# Substitutions in a minibinder against an Algoriphagus 8-oxo-dGTP diphosphatase

Target sequence: MSSENITPLAVSCALIVQNQQVLAVKRSVGMDLAGYWEFPGGKVETGENPEQCLIREIKEELDLIVELISDLTPSVFDYPGKRIQLIPFLVRIKSGEILLKEHEGAVWLGENELFEVNWAPADIPIVRELKLRWSEFFTN

Starting design, a 77-residue minibinder: QPAVAERLILTVPDNPDQQRPLAALLQEVSRRRPAGLRILLRRRLISVGRLTESELEALIAAVRREFPDVEVRRERQ

This is the structural model for those sequences.
């Protein structure tokens, strides 16, 4: 039996939206799942909640200040040797321009382009929810 | 008004002070359209797709005027 009880690692991620598009970032060489696309974010640290983590990680990784709009359903995913809980937030850019400090690339994707990149497995349920709720998030 | 098969490849200096104004220009162009441009960012390259021919020519001219250190080329596909 390969499954064991593993406390999930809480990870915040940002669905950064602008101009009827959402930002996907590409994991760099040397990271787990290198070459896969993901929503940017990182591990929730001691002493912060997932929202604080999100704001900190986006500033560190992309040099952006973001404003939280709403949330989406967390995704729990089992990798060999670890379980993660990916906690997604819908955000908009309040100030700054993207600077890729650690990711290999980034692309802005419209609604009909969401599945044109190879998403990390944990992100896939979130991408599906974004697609289903697209008109809600990009009103009018 | 259909998008052309070509895309623009912008090679930018590895300097945030030079990259940020270019990113702002591209997002402004993208905002003016019903559907945003296909903008792919890599370390020193920006690929911009889904341009019409008139948009492609206008963007080339704007980048060359405002960002003379940025290399601009057209690439099919």
């Amino acid at each position: 039996m390969s499954s064991e009880n593993i406390t999930p690692l809480a990870v915040s991620c940002a669905l950064i939206v602008q101009n009827q598009q959402v930002l996907a970032v590409k994991r760099s060489v040397g990271m787990d799942l290198a070459g896969y696309w993901e929503f940017p974010g990182g591990k929730v640290e001691t002493g912060e909640n997932p929202e604080q983590c999100l704001i900190r990680e986006i500033k560190e990784e992309l040099d952006l200040i973001v404003e939280l709009i709403s949330d989406l359903t967390p995704s729990v995913f089992d990798y060999p040797g670890k379980r993660i809980q990916l906690i997604p937030f819908l955000v908009r850019i309040k100030s700054g321009e993207i600077l890729l400090k650690e990711h290999e690339g980034a692309v802005w994707l419209g609604e009909n382009e969401l599945f044109e990149v190879n998403w990390a497995p944990a992100d896939i349920p979130i991408v599906r929810e974004l697609k289903l709720r697209w008109s809600e998030f990009f009103t009018n | 008004q259909p998008a052309v098969a070509e895309r623009l490849i912008l090679t930018v200096p590895d300097n945030p002070d030079q990259q940020r104004p270019l990113a702002a220009l591209l997002q402004e162009v993208s905002r003016r359209r019903p559907a945003g441009l296909r903008i792919l960012l890599r370390r020193r390259l920006i690929s911009v797709g889904r341009l019409t021919e008139s948009e492609l020519e206008a963007l080339i001219a704007a980048v060359r005027r405002e960002f003379p250190d940025v290399e601009v080329r057209r690439e099919r596909q």

The site on the diphosphatase centred on an exposed strand containing Ala106, Val107 and Trp108, flanked by loops bearing Asn19, Ile98 and the acidic Asp63, Glu97, Glu113 and Glu116. The binder's second strand paired with the target strand through backbone hydrogen bonds, while its first helix lay against the loops. All structures and effects described here were computed, and none was measured by experiment.

## Trial 1: A24E

Ala24, in the binder's first helix, only grazed the target's Glu97. Replacing it with glutamate was predicted to impair binding severely. The variant could not be placed reliably on the target, possibly because a longer, negative side chain was repelled by Glu97.

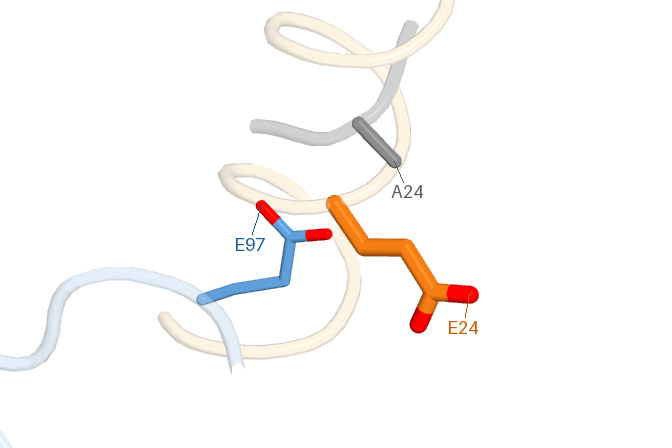
A24E beside the target's Glu97, with the old side chain in gray, the new one in orange and target residues in blue. Throughout, dashed lines are the polar contacts of just the one model drawn; the text goes by what most predictions agree on, which may be fewer bonds.

## Trial 2: R50G

Arg50, in a binder loop, rested against the target's Glu113 and formed a salt bridge with it. Glycine here was expected to hurt badly, and the binding pose became uncertain. Removing the side chain presumably cost the charge pair and may also have loosened the loop.

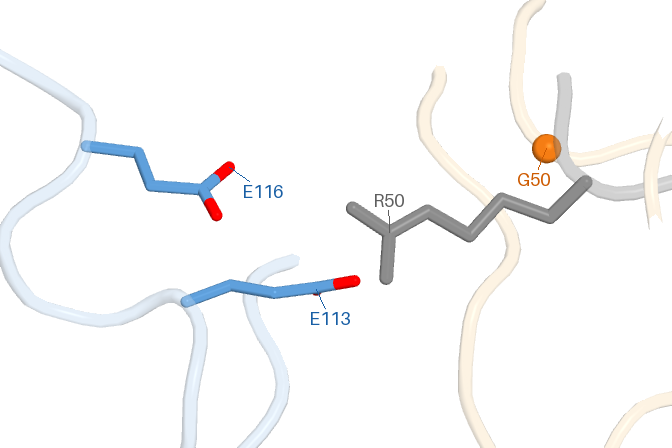
R50G with the target's Glu113 and Glu116.

## Trial 3: L41Q

The binder's Leu41, on the second strand, leaned on the target's Ile98 and Ala106 and shared a backbone hydrogen bond with Ala106. The change to glutamine was predicted to impair binding. No dependable pose emerged, and a polar amide probably suited these nonpolar neighbours poorly.

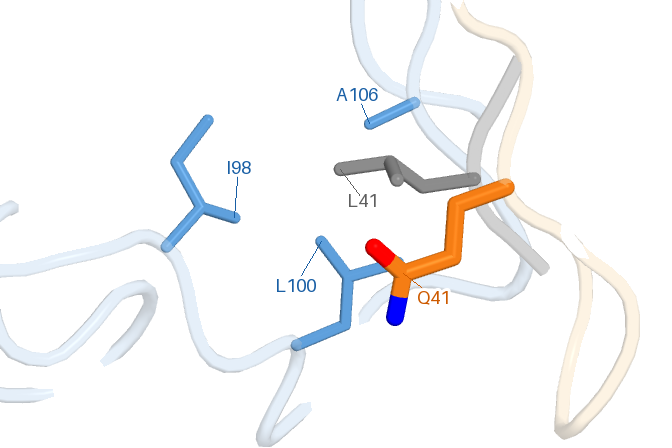
L41Q among the target's Ile98, Leu100 and Ala106.

## Trial 4: R50Y

Tyrosine replaced the binder's Arg50, the salt-bridge partner of the target's Glu113. This was expected to hurt, though less than glycine had. The pose was again unresolved. Both results suggested that bulk could not replace the positive charge.

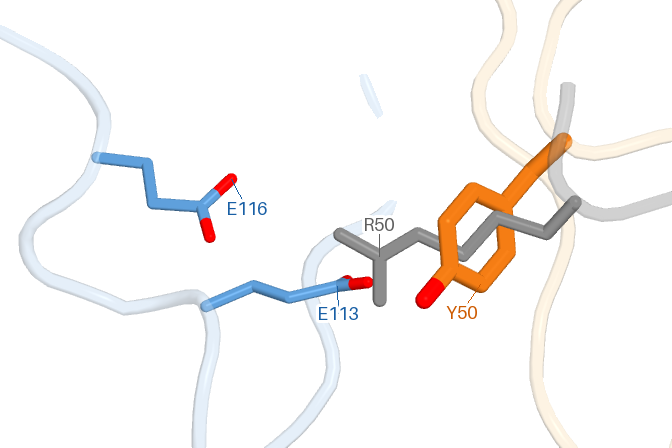
R50Y near the target's Glu113 and Glu116.

## Trial 5: R20N

From the first helix, the binder's Arg20 made a salt bridge to the target's Asp63 and lay along Glu97. With asparagine, binding was predicted to be greatly impaired. The complex was left ill defined, plausibly because a short, neutral side chain could not complement this acidic patch.

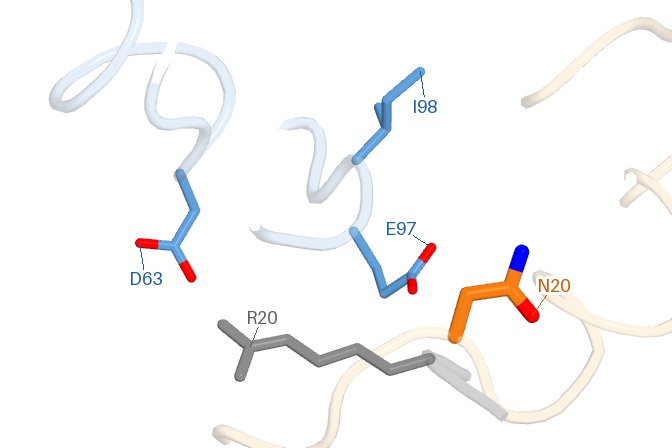
R20N with the target's Asp63, Glu97 and Ile98.

## Trial 6: Q27R/L41V

The binder's helical Gln27 hydrogen-bonded to the target's Asn19, and its Leu41 sat against Ile98 and Ala106. Together, arginine and valine were expected to hurt. No trustworthy arrangement was found. Valine may have been too short to cover the nonpolar patch, or arginine may have disturbed the polar contact, but their effects could not be separated.

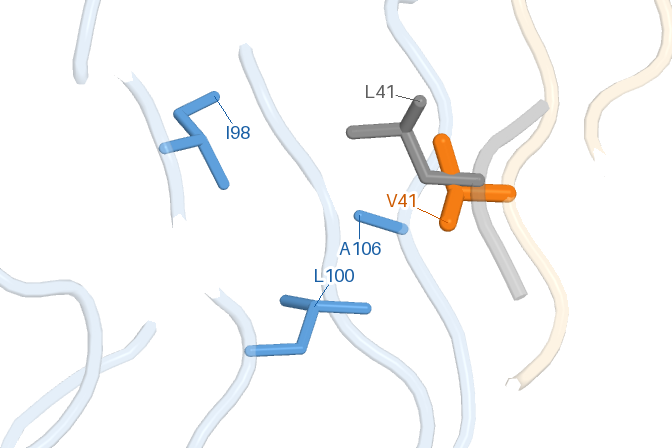
L41V with the target's Ile98, Leu100 and Ala106.

## Trial 7: R31D/L37M

The binder's Arg31, in the first helix, touched the target's Asn19, while Leu37, in the following loop, made a backbone hydrogen bond to Gln21. The pair of substitutions was predicted to impair binding sharply, and the binder's placement became doubtful. Methionine could in principle keep a backbone bond, which made the charge reversal a suspect, although neither change was tested alone.

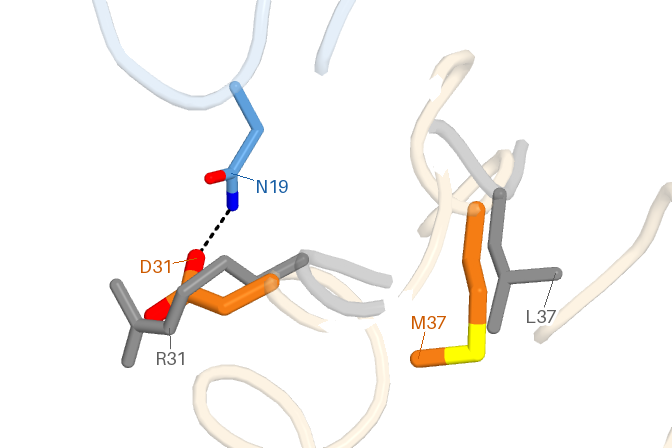
R31D/L37M near the target's Asn19.

## Trial 8: R20A

Alanine replaced the binder's Arg20, which had engaged the target's Asp63 and Glu97. The substitution was expected to hurt, and it yielded no settled pose. Loss of the salt bridge was the likely common cause for both variants here. Alanine's milder effect than asparagine's may have reflected its greater tendency to form helices.

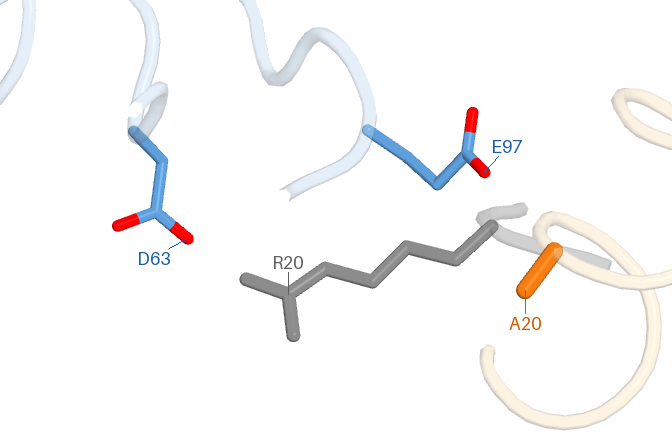
R20A with the target's Asp63 and Glu97.

## Trial 9: R38E/I39V

On the binder's second strand, Arg38 formed a salt bridge with the target's Glu116, and Ile39 met Trp108 through both side-chain contact and a backbone hydrogen bond. Changing them to glutamate and valine was expected to hurt considerably. The model gave no reliable complex. Repulsion from Glu116 and a smaller nonpolar side chain could each have contributed.

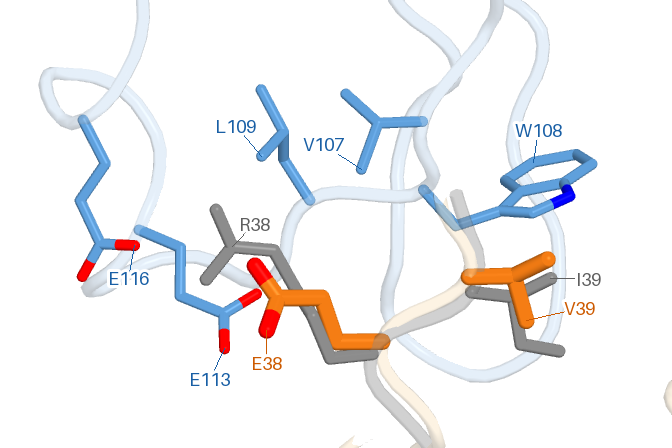
R38E/I39V laid onto the earlier design's pose, with the target's Val107, Trp108, Glu113 and Glu116.

## Trial 10: I39F

This trial put phenylalanine in place of the binder's Ile39, which lay against the target's Trp108. Binding was predicted to be heavily impaired, with no clear pose. The rigid ring may have been too bulky beside the tryptophan, where the two backbones had to meet.

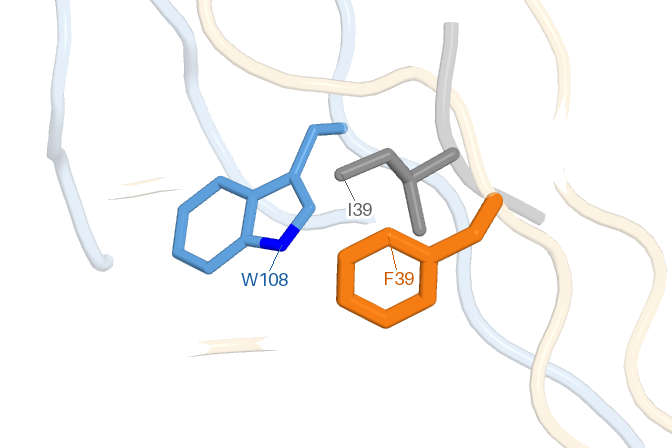
I39F beside the target's Trp108.

## Trial 11: Q27Y

The binder's Gln27, hydrogen-bonded to the target's Asn19, became tyrosine. This was expected to hurt a great deal. No new contacts could be assigned with confidence, but a large aromatic group probably could not reproduce the fit of the slender amide.

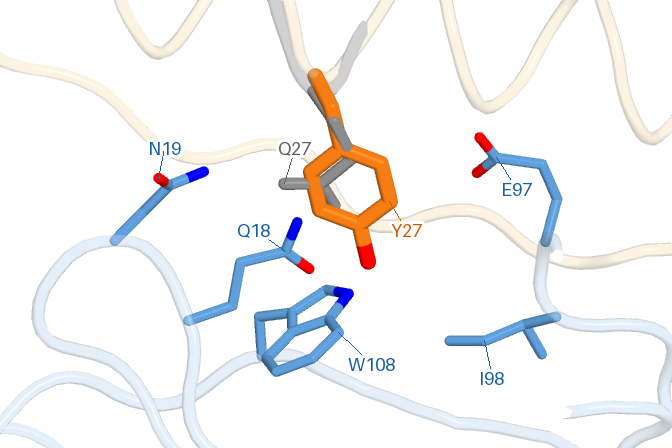
Q27Y laid onto the earlier design's pose, with the target's Gln18, Asn19, Glu97, Ile98 and Trp108.

## Trial 12: Q19V

Gln19, in the binder's first helix, made only a glancing contact with the target's Leu99. Valine was predicted to impair binding and left the pose in doubt. So faint a contact did not explain the result, though valine's branched side chain may have weakened the helix here.

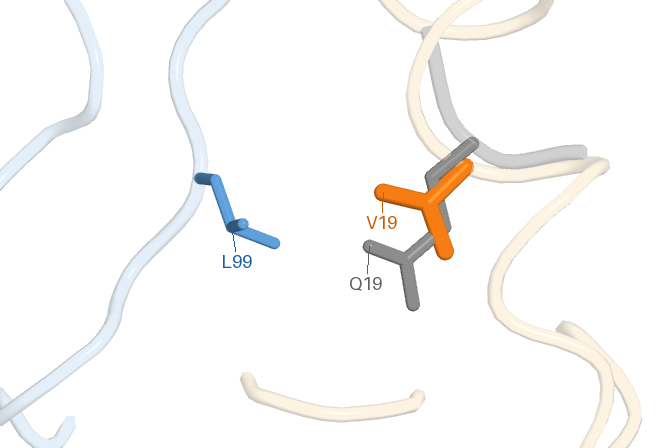
Q19V near the target's Leu99.

## Trial 13: L22V

Leu22, also in the binder's first helix, had no persistent contact with the target. Shortening it to valine was predicted to improve binding, and this variant replaced the starting sequence as the best design so far. Val22 likewise stayed clear of the target, while the binder's Arg38 gained contact with Glu113. A shift in the binder's internal packing was possible, but the contacts did not establish the cause.

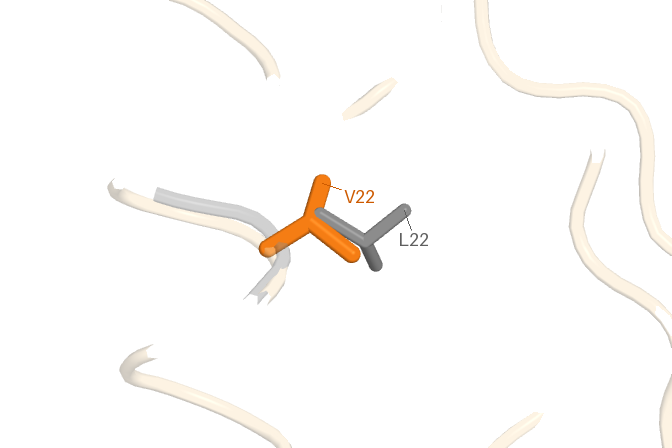
L22V, with no target residue close enough to be drawn.

## Trial 14: G36P/L41F

In the L22V design, the binder's loop residue Gly36 brushed the target's Asn19 and Gln21, and Leu41 contacted Ile98 and Ala106. Proline and phenylalanine together were expected to help, and both were carried forward.

Pro36 now rested on Gln21. Phe41 kept leucine's contacts, including the backbone bond to Ala106, while Arg38 lost its close packing with Glu113. Proline may have stiffened the loop and the aromatic ring may have covered the nonpolar patch more fully, but neither could be credited alone.

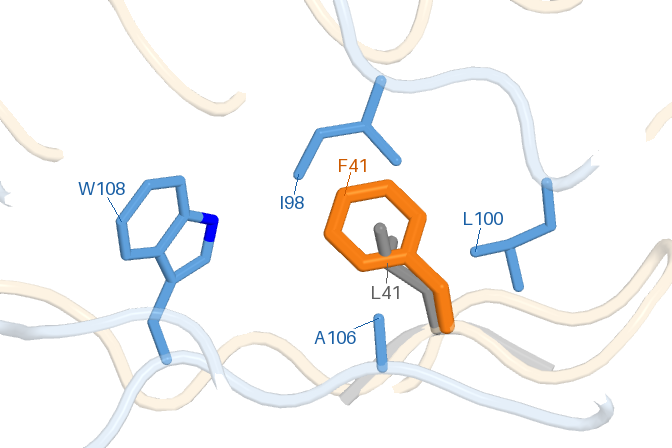
L41F with the target's Ile98, Leu100, Ala106 and Trp108.

## Trial 15: A24G

In the best design so far, L22V/G36P/L41F, the binder's Ala24 sat against the target's Glu97. Glycine was predicted to leave binding essentially unchanged, so alanine stayed. Gly24 scarcely reached Glu97, suggesting that the methyl contact mattered little and that glutamate's earlier penalty came from added size or charge.

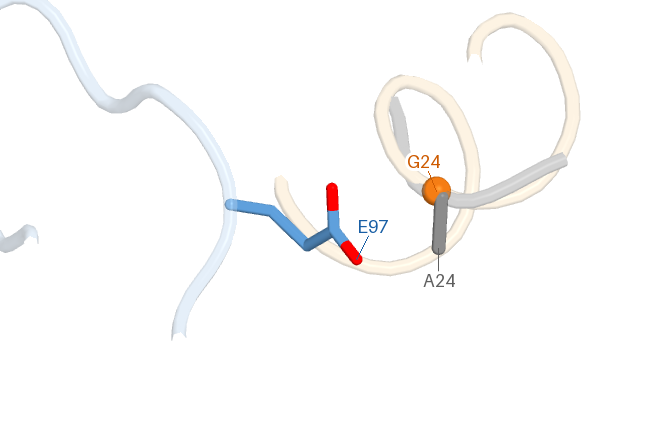
A24G beside the target's Glu97.

## Trial 16: R38M

The binder's Arg38 now lay across the target's Val107 and formed salt bridges with Glu113 and Glu116. Methionine was expected to hurt markedly and was not kept. Met38 touched Glu113 but could form no salt bridge, and the binder's Arg42 came close to the similarly charged Lys26 of the target. As with the earlier variant containing R38E, losing the positive charge at position 38 seemed the likeliest cause.

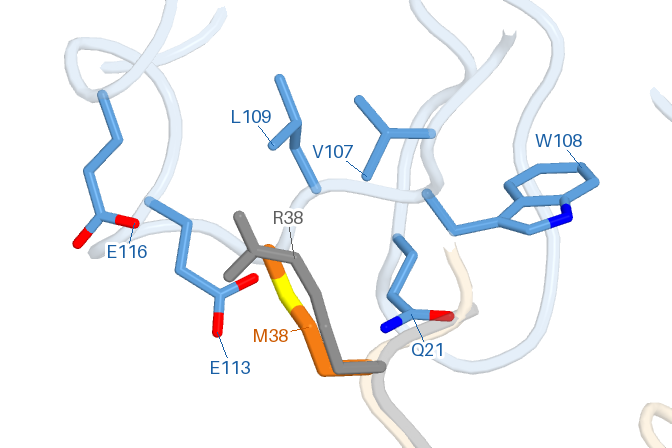
R38M with the target's Val107, Glu113 and Glu116.

## Trial 17: I39V

In the best design so far, the binder's Ile39 made a backbone hydrogen bond with the target's Trp108. Valine, this time introduced alone, was predicted to impair binding, so isoleucine was retained. The backbone bond survived, and the binder's Gln27 and Arg38 gained contacts with the target's Gln18 and Glu113, respectively. These contacts did not account for the decline, although the results for valine and phenylalanine together suggested a narrow size preference.

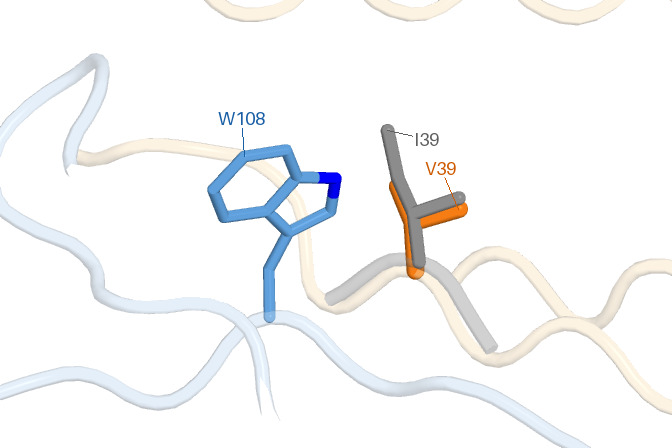
I39V beside the target's Trp108.

## Trial 18: L40E

Leu40, on the binder's second strand, lay against the target's Val107. Glutamate was predicted to improve binding and was adopted. Glu40 kept the Val107 contact, presumably through its methylene groups, and the binder's Arg42 again approached the target's Lys26. The carboxylate may have offset nearby positive charge, but no new salt bridge to the target appeared, so the reason remained uncertain.

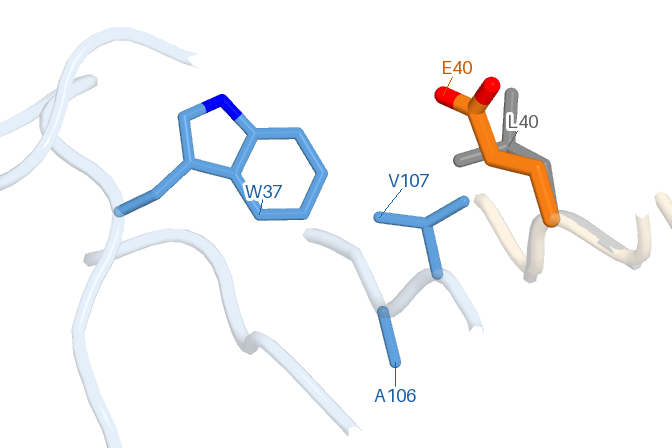
L40E with the target's Trp37, Ala106 and Val107.

## The final design

The best design overall was L22V/G36P/L40E/L41F. It had a confidently modelled interface and was predicted to bind far better than the starting design.

Final sequence: QPAVAERLILTVPDNPDQQRPVAALLQEVSRRRPAPLRIEFRRRLISVGRLTESELEALIAAVRREFPDVEVRRERQ

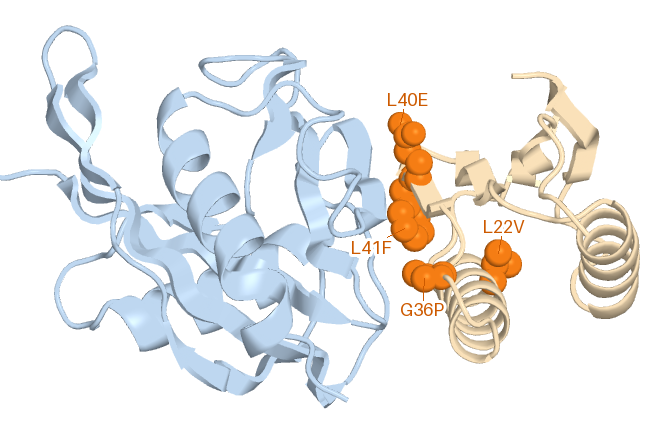
The final complex, with the target in pale blue, the binder in pale orange and the side chains that differ from the start as orange spheres.

## What the predictions favored for this target

The predictions favored a binder strand paired with the target's, with backbone bonds from binder positions 39 and 41 to Trp108 and Ala106. Isoleucine suited position 39 better than a smaller or larger side chain. Position 41 appeared to need a sizeable nonpolar group against Ile98 and Ala106, with phenylalanine favored in combination with Pro36. At position 40, glutamate was preferred to leucine.

Around that strand, the target's acidic residues called for binder arginines: Arg20 for Asp63, Arg38 for Glu113 and Glu116, and Arg50 for Glu113. Every variant that removed one was predicted to impair binding.

On the binder's helix, the predictions favored a small residue at position 24 and glutamine at 27, which in the final model bonded to the target's Gln18 while the binder's Ser30 bonded to Asn19. Away from the interface, valine was preferred at position 22. They argued against glutamate at binder position 24, a polar side chain at 41, aromatic rings at 27 or 39, and valine at 19.